Client: My target is pyridoxamine 5'-phosphate oxidase: MIEINNLNNSKPYDLFQKYYDKACINKQSNVDAILVSSFNNLDNEVNSRFVNLKYIINNEWIFFSNYQSQKSKDFDTHNQIAANLYWNSIHLQIRIKANIFKTKKDFSDIHFKKRSHKKNILALSSMQSKTIDNYNSVVDNYNKALKLKENNLSRPEYWGGYSFIPYYFEFWSGNEYRLNKREVFENKDGLWNNYILQP

The starting nanobody is: QVQLQESGGGLVQAGGSLRLSCAASGYTSGIKLMGWYRQAPGKEREFVAAIARSGFAYYADSVKGRFTISRDNAKNTVYLQMNSLKPEDTAVYYCAAGLRLDIDNMDYWGQGTQVTVSS

Predicted starting complex, target first:
């Protein structure tokens, strides 16, 4: 589930909250799974992956990651991203364009303390996106870290939050007649413009 | 720690209208969902309508287009406007409140109010 606090009161956020509630009531699986697409400006290459969206605080959308991962390398070269939520239980896509940056250190520290001990041990025992000989080595590294690490772990510098701020929303609603509704909100200079796109 | 008080039930002719109210009191800040359920004699309790804090309303198929749920956030009160009533709408109507957006697992229940629709 996404923790939504002090949600921005603009039109696209009001609509987002209604769709989020609808998706939850309709038992949407993995309602917090968001696809994030990033561009590596050095490699001229796009990468995509699902992340777990943990917080929306006002207009800041927050997930947590290893800062040495491939996605983090992309963000270092180009801070504009695309993101997508797909809630098939309500025939909805939410298409997002945003700018991304590292979340404040203090917020990442507080969230790390809230996480389960086992999740924190995995974060400390894995070099995300690096090759390893076999899967049994992943399990062995985790078990070794579990035995050796103290219960009161501190957040490592290489793990923390990413915040992105949407400036474009498209609420794509499917129906049985393929007359899909495409309602767009685009922020220009602090003002949200609203318009409809053709299917 | 949440109390729900229903009102507005009664006897009405088929085709008529009735408005139910449910006021929530106590520790209401955690309530995410409020709704109405009904139970006719000899039948299982069934979902009627629910409304989220956002104003998103969700209805059972049997009442769509005839019933409207609404919410007054300042009063912590939900209303069920029932129009075009049919004898099969006769039931005890229960208000419910949930700490999650899950119509199958409501946490608090009112005592119920009788609605009788005569032919």

Where do they meet?

Consultant: At a target helix bearing Gln17, Lys18, Asp21, Lys22, Cys24 and Ile25, and at Lys27 in the loop beyond. In the binder's CDR2, Ala52 rests on Asp21, while Ser54 hydrogen-bonds to it and touches Gln17 and Lys18. Phe56 lies across Asp21, Lys22 and Ile25, and Tyr58 also meets Ile25. In CDR3, Leu101 covers Asp21, Cys24 and Ile25, while Asp102 and Asp104 form salt bridges with Lys27.

Numbering is sequential along each chain, not by antibody convention. All structures and binding changes here are computed predictions, not observations.

Client: What happens with Ser54Arg, Phe56Asp and Asp104Asn together?

Consultant: That design is predicted to bind far worse. It cannot be placed reliably on the target, so its contacts are unknown. It removes a hydrogen-bonding hydroxyl, a packing ring and a salt-bridging charge at once, and any could matter.

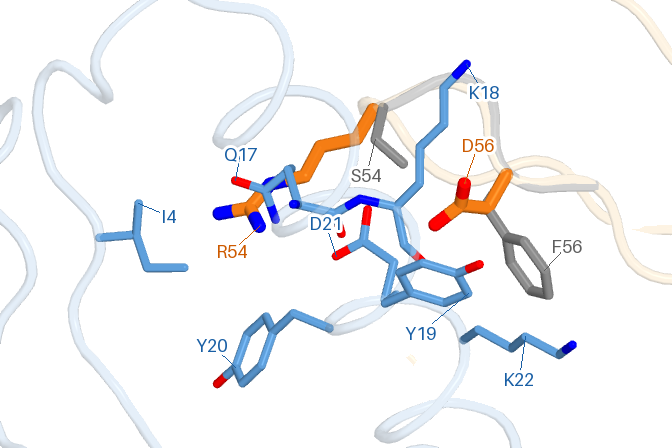
Phe56Asp and Ser54Arg overlaid on the parent's pose near target Lys18, Asp21 and Lys22, with old side chains gray, new ones orange and target residues blue. Only one of the repeated predictions is pictured each time, with dashes for its possible hydrogen bonds; only those that persist from model to model count as bonds in the text.

Client: And Ser54Arg alone?

Consultant: It is strongly disfavored by the calculation, again without a dependable structure. Arginine probably cannot fit where serine bonds to Asp21, and its charge may repel the target's Lys18.

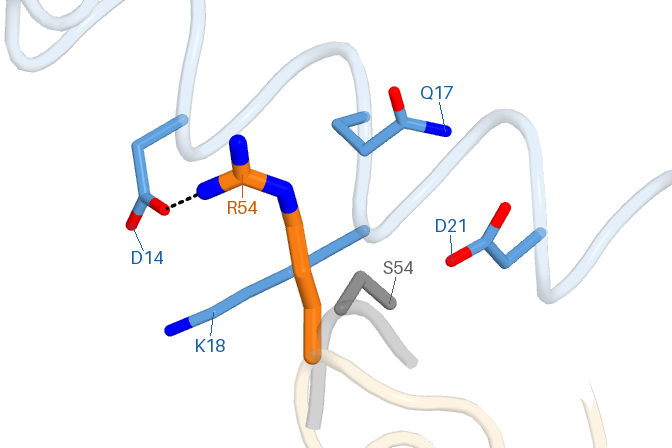
Ser54Arg beside target Gln17, Lys18 and Asp21.

Client: What about Phe56Leu?

Consultant: The predicted effect is large and negative. The binding geometry becomes uncertain, but leucine presumably cannot match the ring's flat span from Asp21 to Ile25.

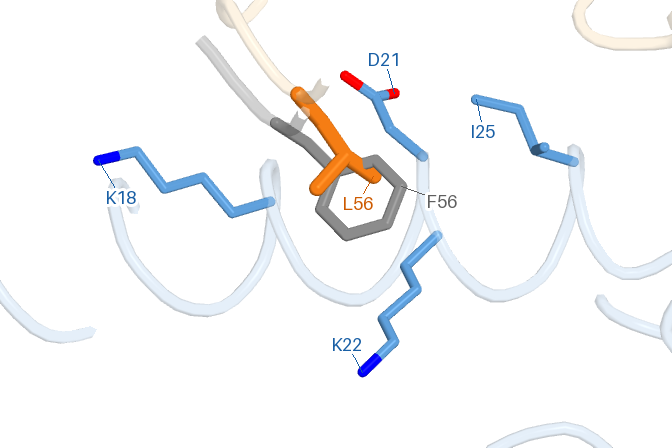
Phe56Leu with target Asp21, Lys22 and Ile25.

Client: How does Leu101Tyr fare?

Consultant: It is predicted to diminish binding sharply, and no trustworthy arrangement emerges. Leucine's spot against Cys24 and Ile25 may be too tight for a rigid ring.

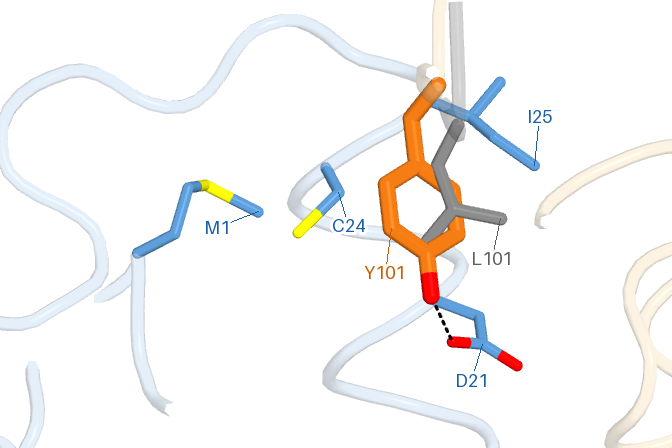
Leu101Tyr near target Asp21, Cys24 and Ile25.

Client: Suppose Tyr58Trp, Leu101Asn and Ile103Leu are combined?

Consultant: This design is predicted to bind much more weakly, with its placement unresolved. All three parent residues border the target's Ile25, Ile103 only faintly. Polar asparagine may suit that greasy surface poorly, but its effect cannot be separated from the others.

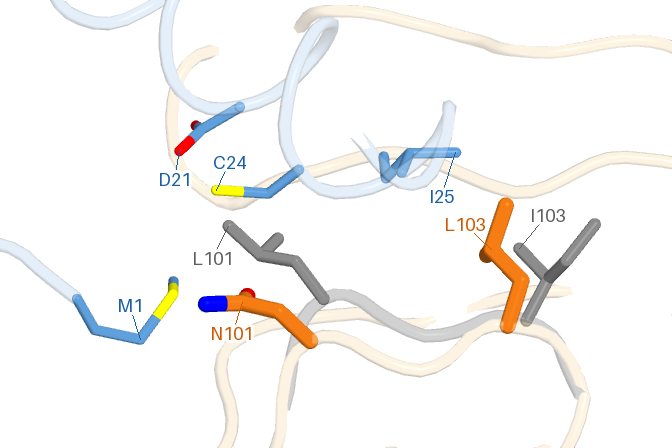
Leu101Asn and Ile103Leu superimposed on the parent's pose beside target Cys24 and Ile25.

Client: What does Phe56Tyr do?

Consultant: It is predicted to boost binding, and it joins the parent sequence. The ring still lies over Asp21, Lys22 and Ile25, while the added hydroxyl hydrogen-bonds to the target's Asn26. Gaining a polar partner without sacrificing packing is the likely benefit.

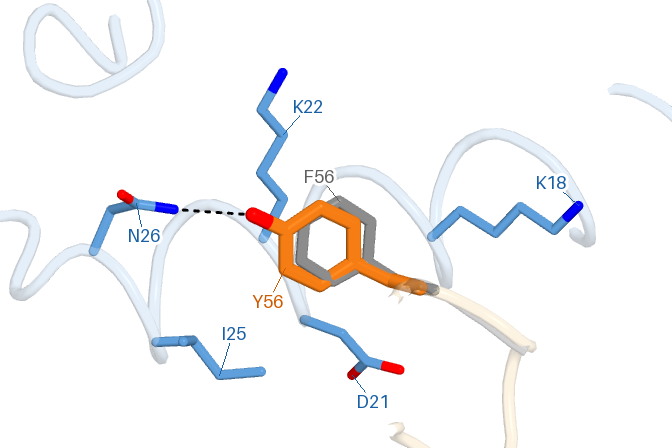
Phe56Tyr with target Asp21, Lys22, Ile25 and Asn26.

Client: And Asp102Ser?

Consultant: The calculation favors it, so it is carried forward too. The salt bridge to Lys27 disappears and serine makes no lasting target contact, so the contacts don't explain the gain.

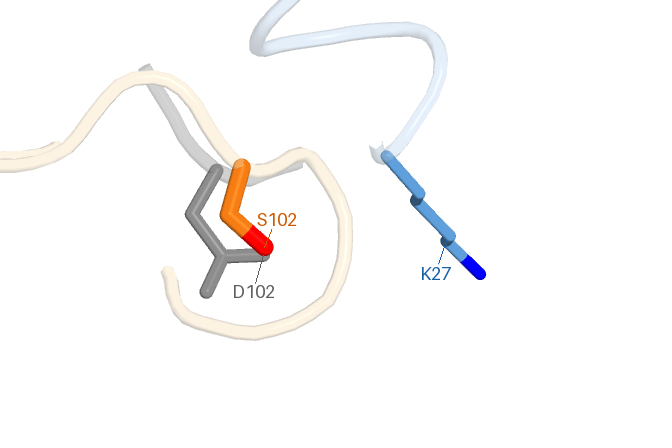
Asp102Ser near target Lys27.

Client: What about Ser54Tyr, Tyr56His and Leu101Trp together?

Consultant: They are predicted to diminish binding greatly, leaving no credible complex to inspect. In the parent sequence, Leu101 now also touches the target's Tyr20. Large rings at 54 and 101 may crowd the helix, and histidine may fall short of Asn26.

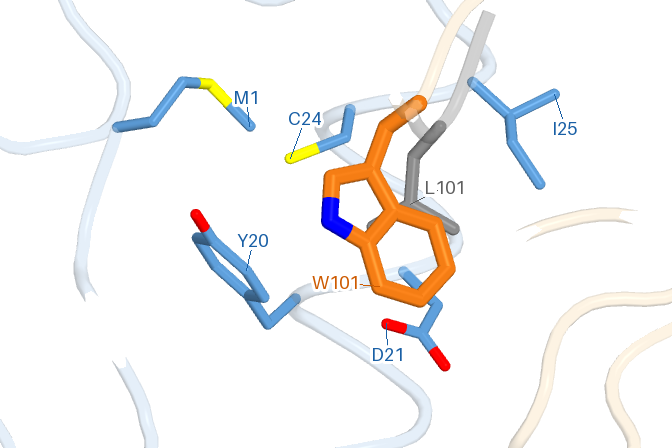
Leu101Trp laid onto the parent's pose among target Tyr20, Asp21, Cys24 and Ile25.

Client: How about Leu101Phe by itself?

Consultant: It is predicted to bind far worse, and its position on the target is uncertain. Phenylalanine lacks tyrosine's hydroxyl yet also fares badly, which suggests that ring size or shape is the problem.

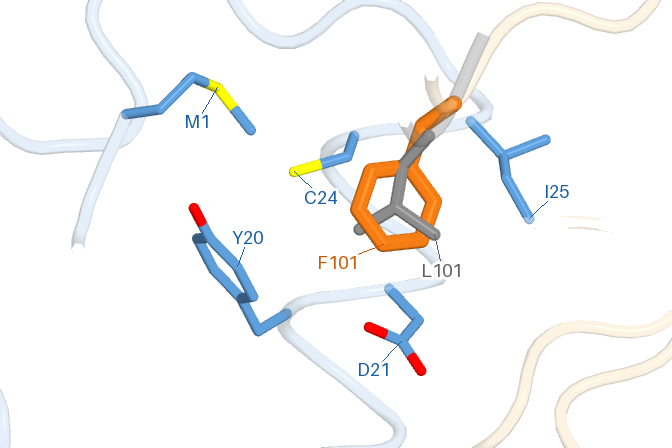
Leu101Phe beside target Tyr20, Asp21, Cys24 and Ile25.

Client: What comes of Gly30Asn, Tyr58Lys and Leu99Asp?

Consultant: The design is predicted to bind more tightly, and all three changes enter the parent sequence. Lys58 keeps tyrosine's contact with Ile25 and adds a hydrogen bond to Asn26, as suits a hydrocarbon chain tipped with an amine. Binder positions 30, in CDR1, and 99, in CDR3, have no persistent target contact before or after. Lys58 is a plausible contributor, but no design isolates it.

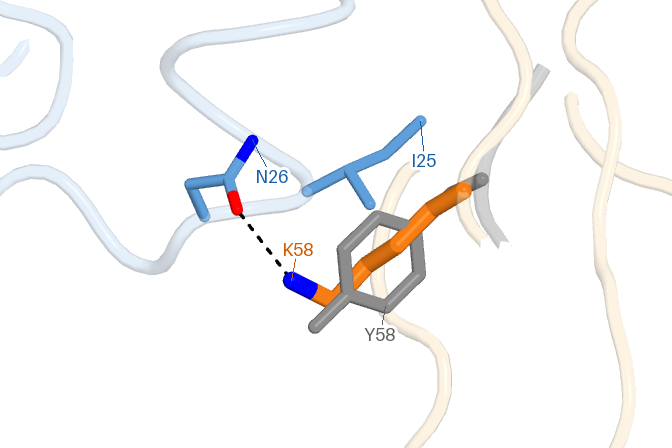
Tyr58Lys with target Ile25 and Asn26.

Client: And Tyr56Phe with Ala57Thr and Ile103Val?

Consultant: The predicted effect is strongly negative. Phe56 keeps the ring's packing but loses the bond to Asn26. Lys58's bond to Asn26 also goes, as does a contact the parent sequence has between Leu33, in CDR1, and Ile25. Position 57 still has no steady partner, and 103 still just grazes Ile25. Losing hold of Asn26 is a likely cause, though all three changes may contribute.

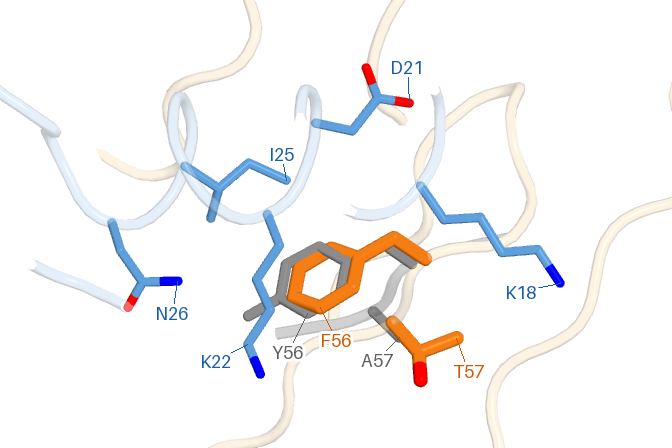
Tyr56Phe and Ala57Thr near target Asp21, Lys22, Ile25 and Asn26.

Client: What does Leu33Tyr give?

Consultant: A design predicted to bind much more weakly. No reliable docking geometry results, but tyrosine may be too bulky for leucine's place against Ile25.

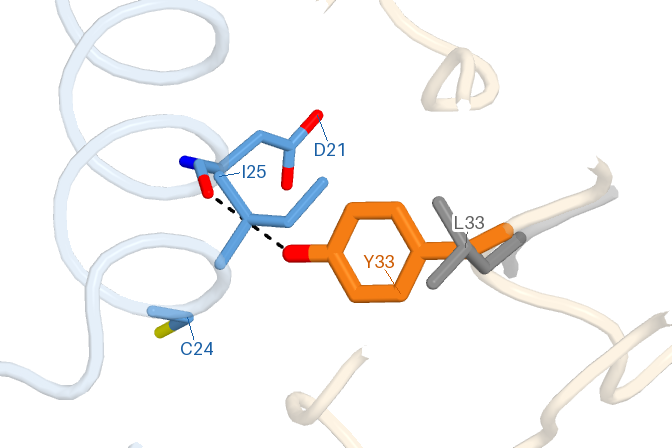
Leu33Tyr beside target Asp21, Cys24 and Ile25.

Client: How does Ile103Asp compare?

Consultant: It is heavily disfavored by the calculation. Either residue only brushes Ile25, yet Lys58 loses its bond to Asn26 and Leu101 its contact with Tyr20. Isoleucine may support the surrounding binder surface in a way that a charged side chain cannot.

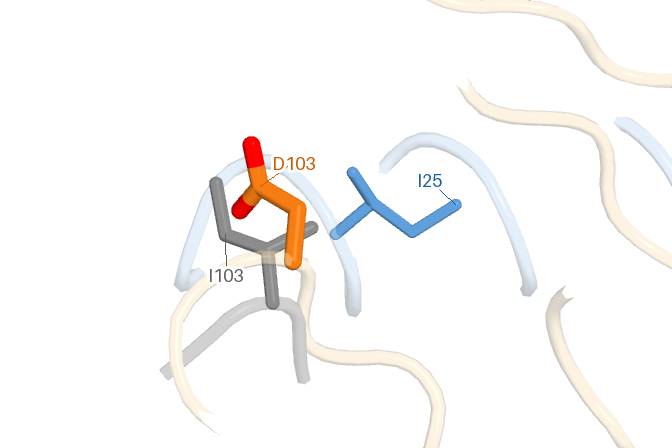
Ile103Asp next to target Ile25.

Client: What about Ser102Asp?

Consultant: Predicted binding is essentially unchanged, so serine stays. The salt bridge to Lys27 returns, while Leu101 loses touch with Tyr20. Serine's earlier advantage may depend on the surrounding sequence, but in neither comparison does this bridge bring a net gain.

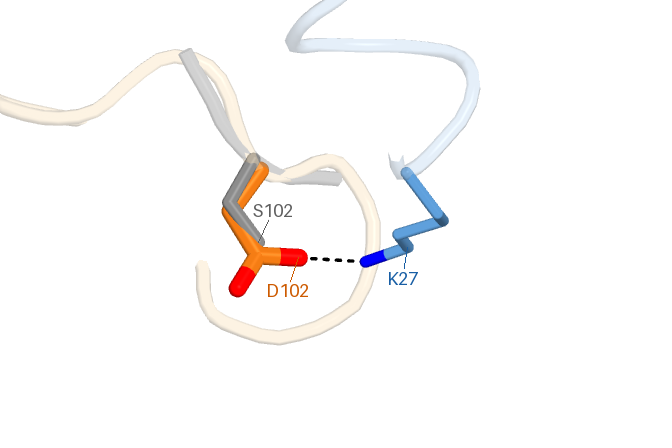
Ser102Asp with target Lys27.

Client: And Ala52Arg, Ser54Asp and Tyr56Glu together?

Consultant: That design is predicted to bind far worse, with no convincing placement. Arginine adds bulk where alanine meets the target's Asp21, and the new acids may repel that aspartate while giving up serine's hydroxyl and tyrosine's ring. Their separate shares are unknown.

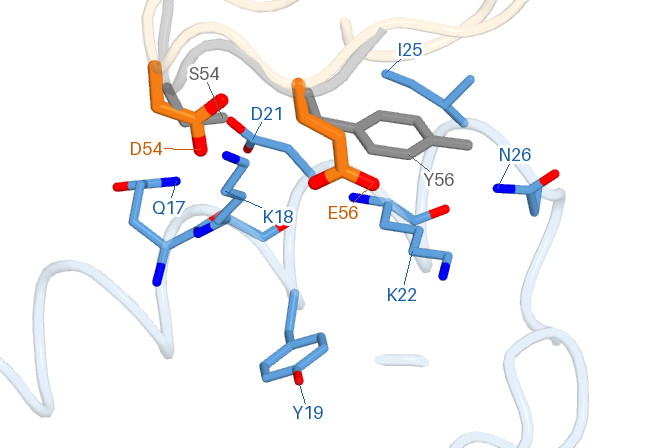
Tyr56Glu and Ser54Asp overlaid on the parent's pose near target Lys18, Asp21, Lys22 and Asn26.

Client: Which design ranks best overall?

Consultant: The one carrying Gly30Asn, Phe56Tyr, Tyr58Lys, Leu99Asp and Asp102Ser. It is predicted to bind far better than the start, with a confidently modelled interface. Its sequence is: QVQLQESGGGLVQAGGSLRLSCAASGYTSNIKLMGWYRQAPGKEREFVAAIARSGYAKYADSVKGRFTISRDNAKNTVYLQMNSLKPEDTAVYYCAAGDRLSIDNMDYWGQGTQVTVSS

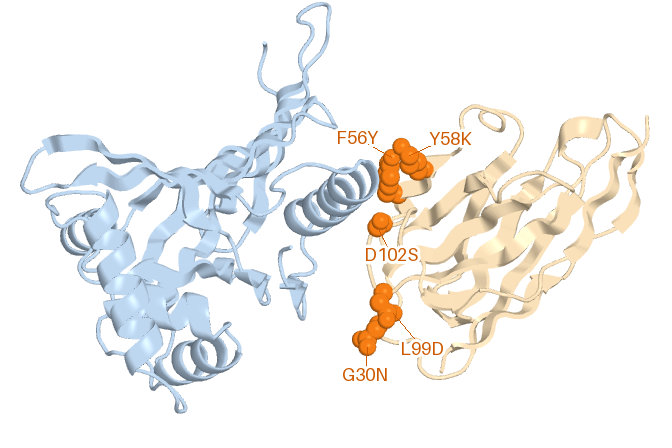
The whole final complex, with the target pale blue, the binder pale orange and side chains that differ from the start as orange spheres.

Client: So what does this target want from a binder?

Consultant: The predictions favor close packing around the target's Ile25, flanked by hydrogen bonds to Asp21 and Asn26. In CDR2, that means small serine at 54 and tyrosine at 56, which supplies both ring and hydroxyl. Alanine at 52 and lysine at 58 fit the picture, though their evidence comes only from combined changes.

Elsewhere on the binder, they favor leucine at 33 and 101, and isoleucine at 103 despite its slight contact. Asp104 keeps a salt bridge to Lys27 but is never changed alone, while the bridge from 102 appears dispensable.

They disfavor aromatic rings at 33 and 101, arginine and probably other bulky residues at 54, loss of the ring at 56, and aspartate at 103.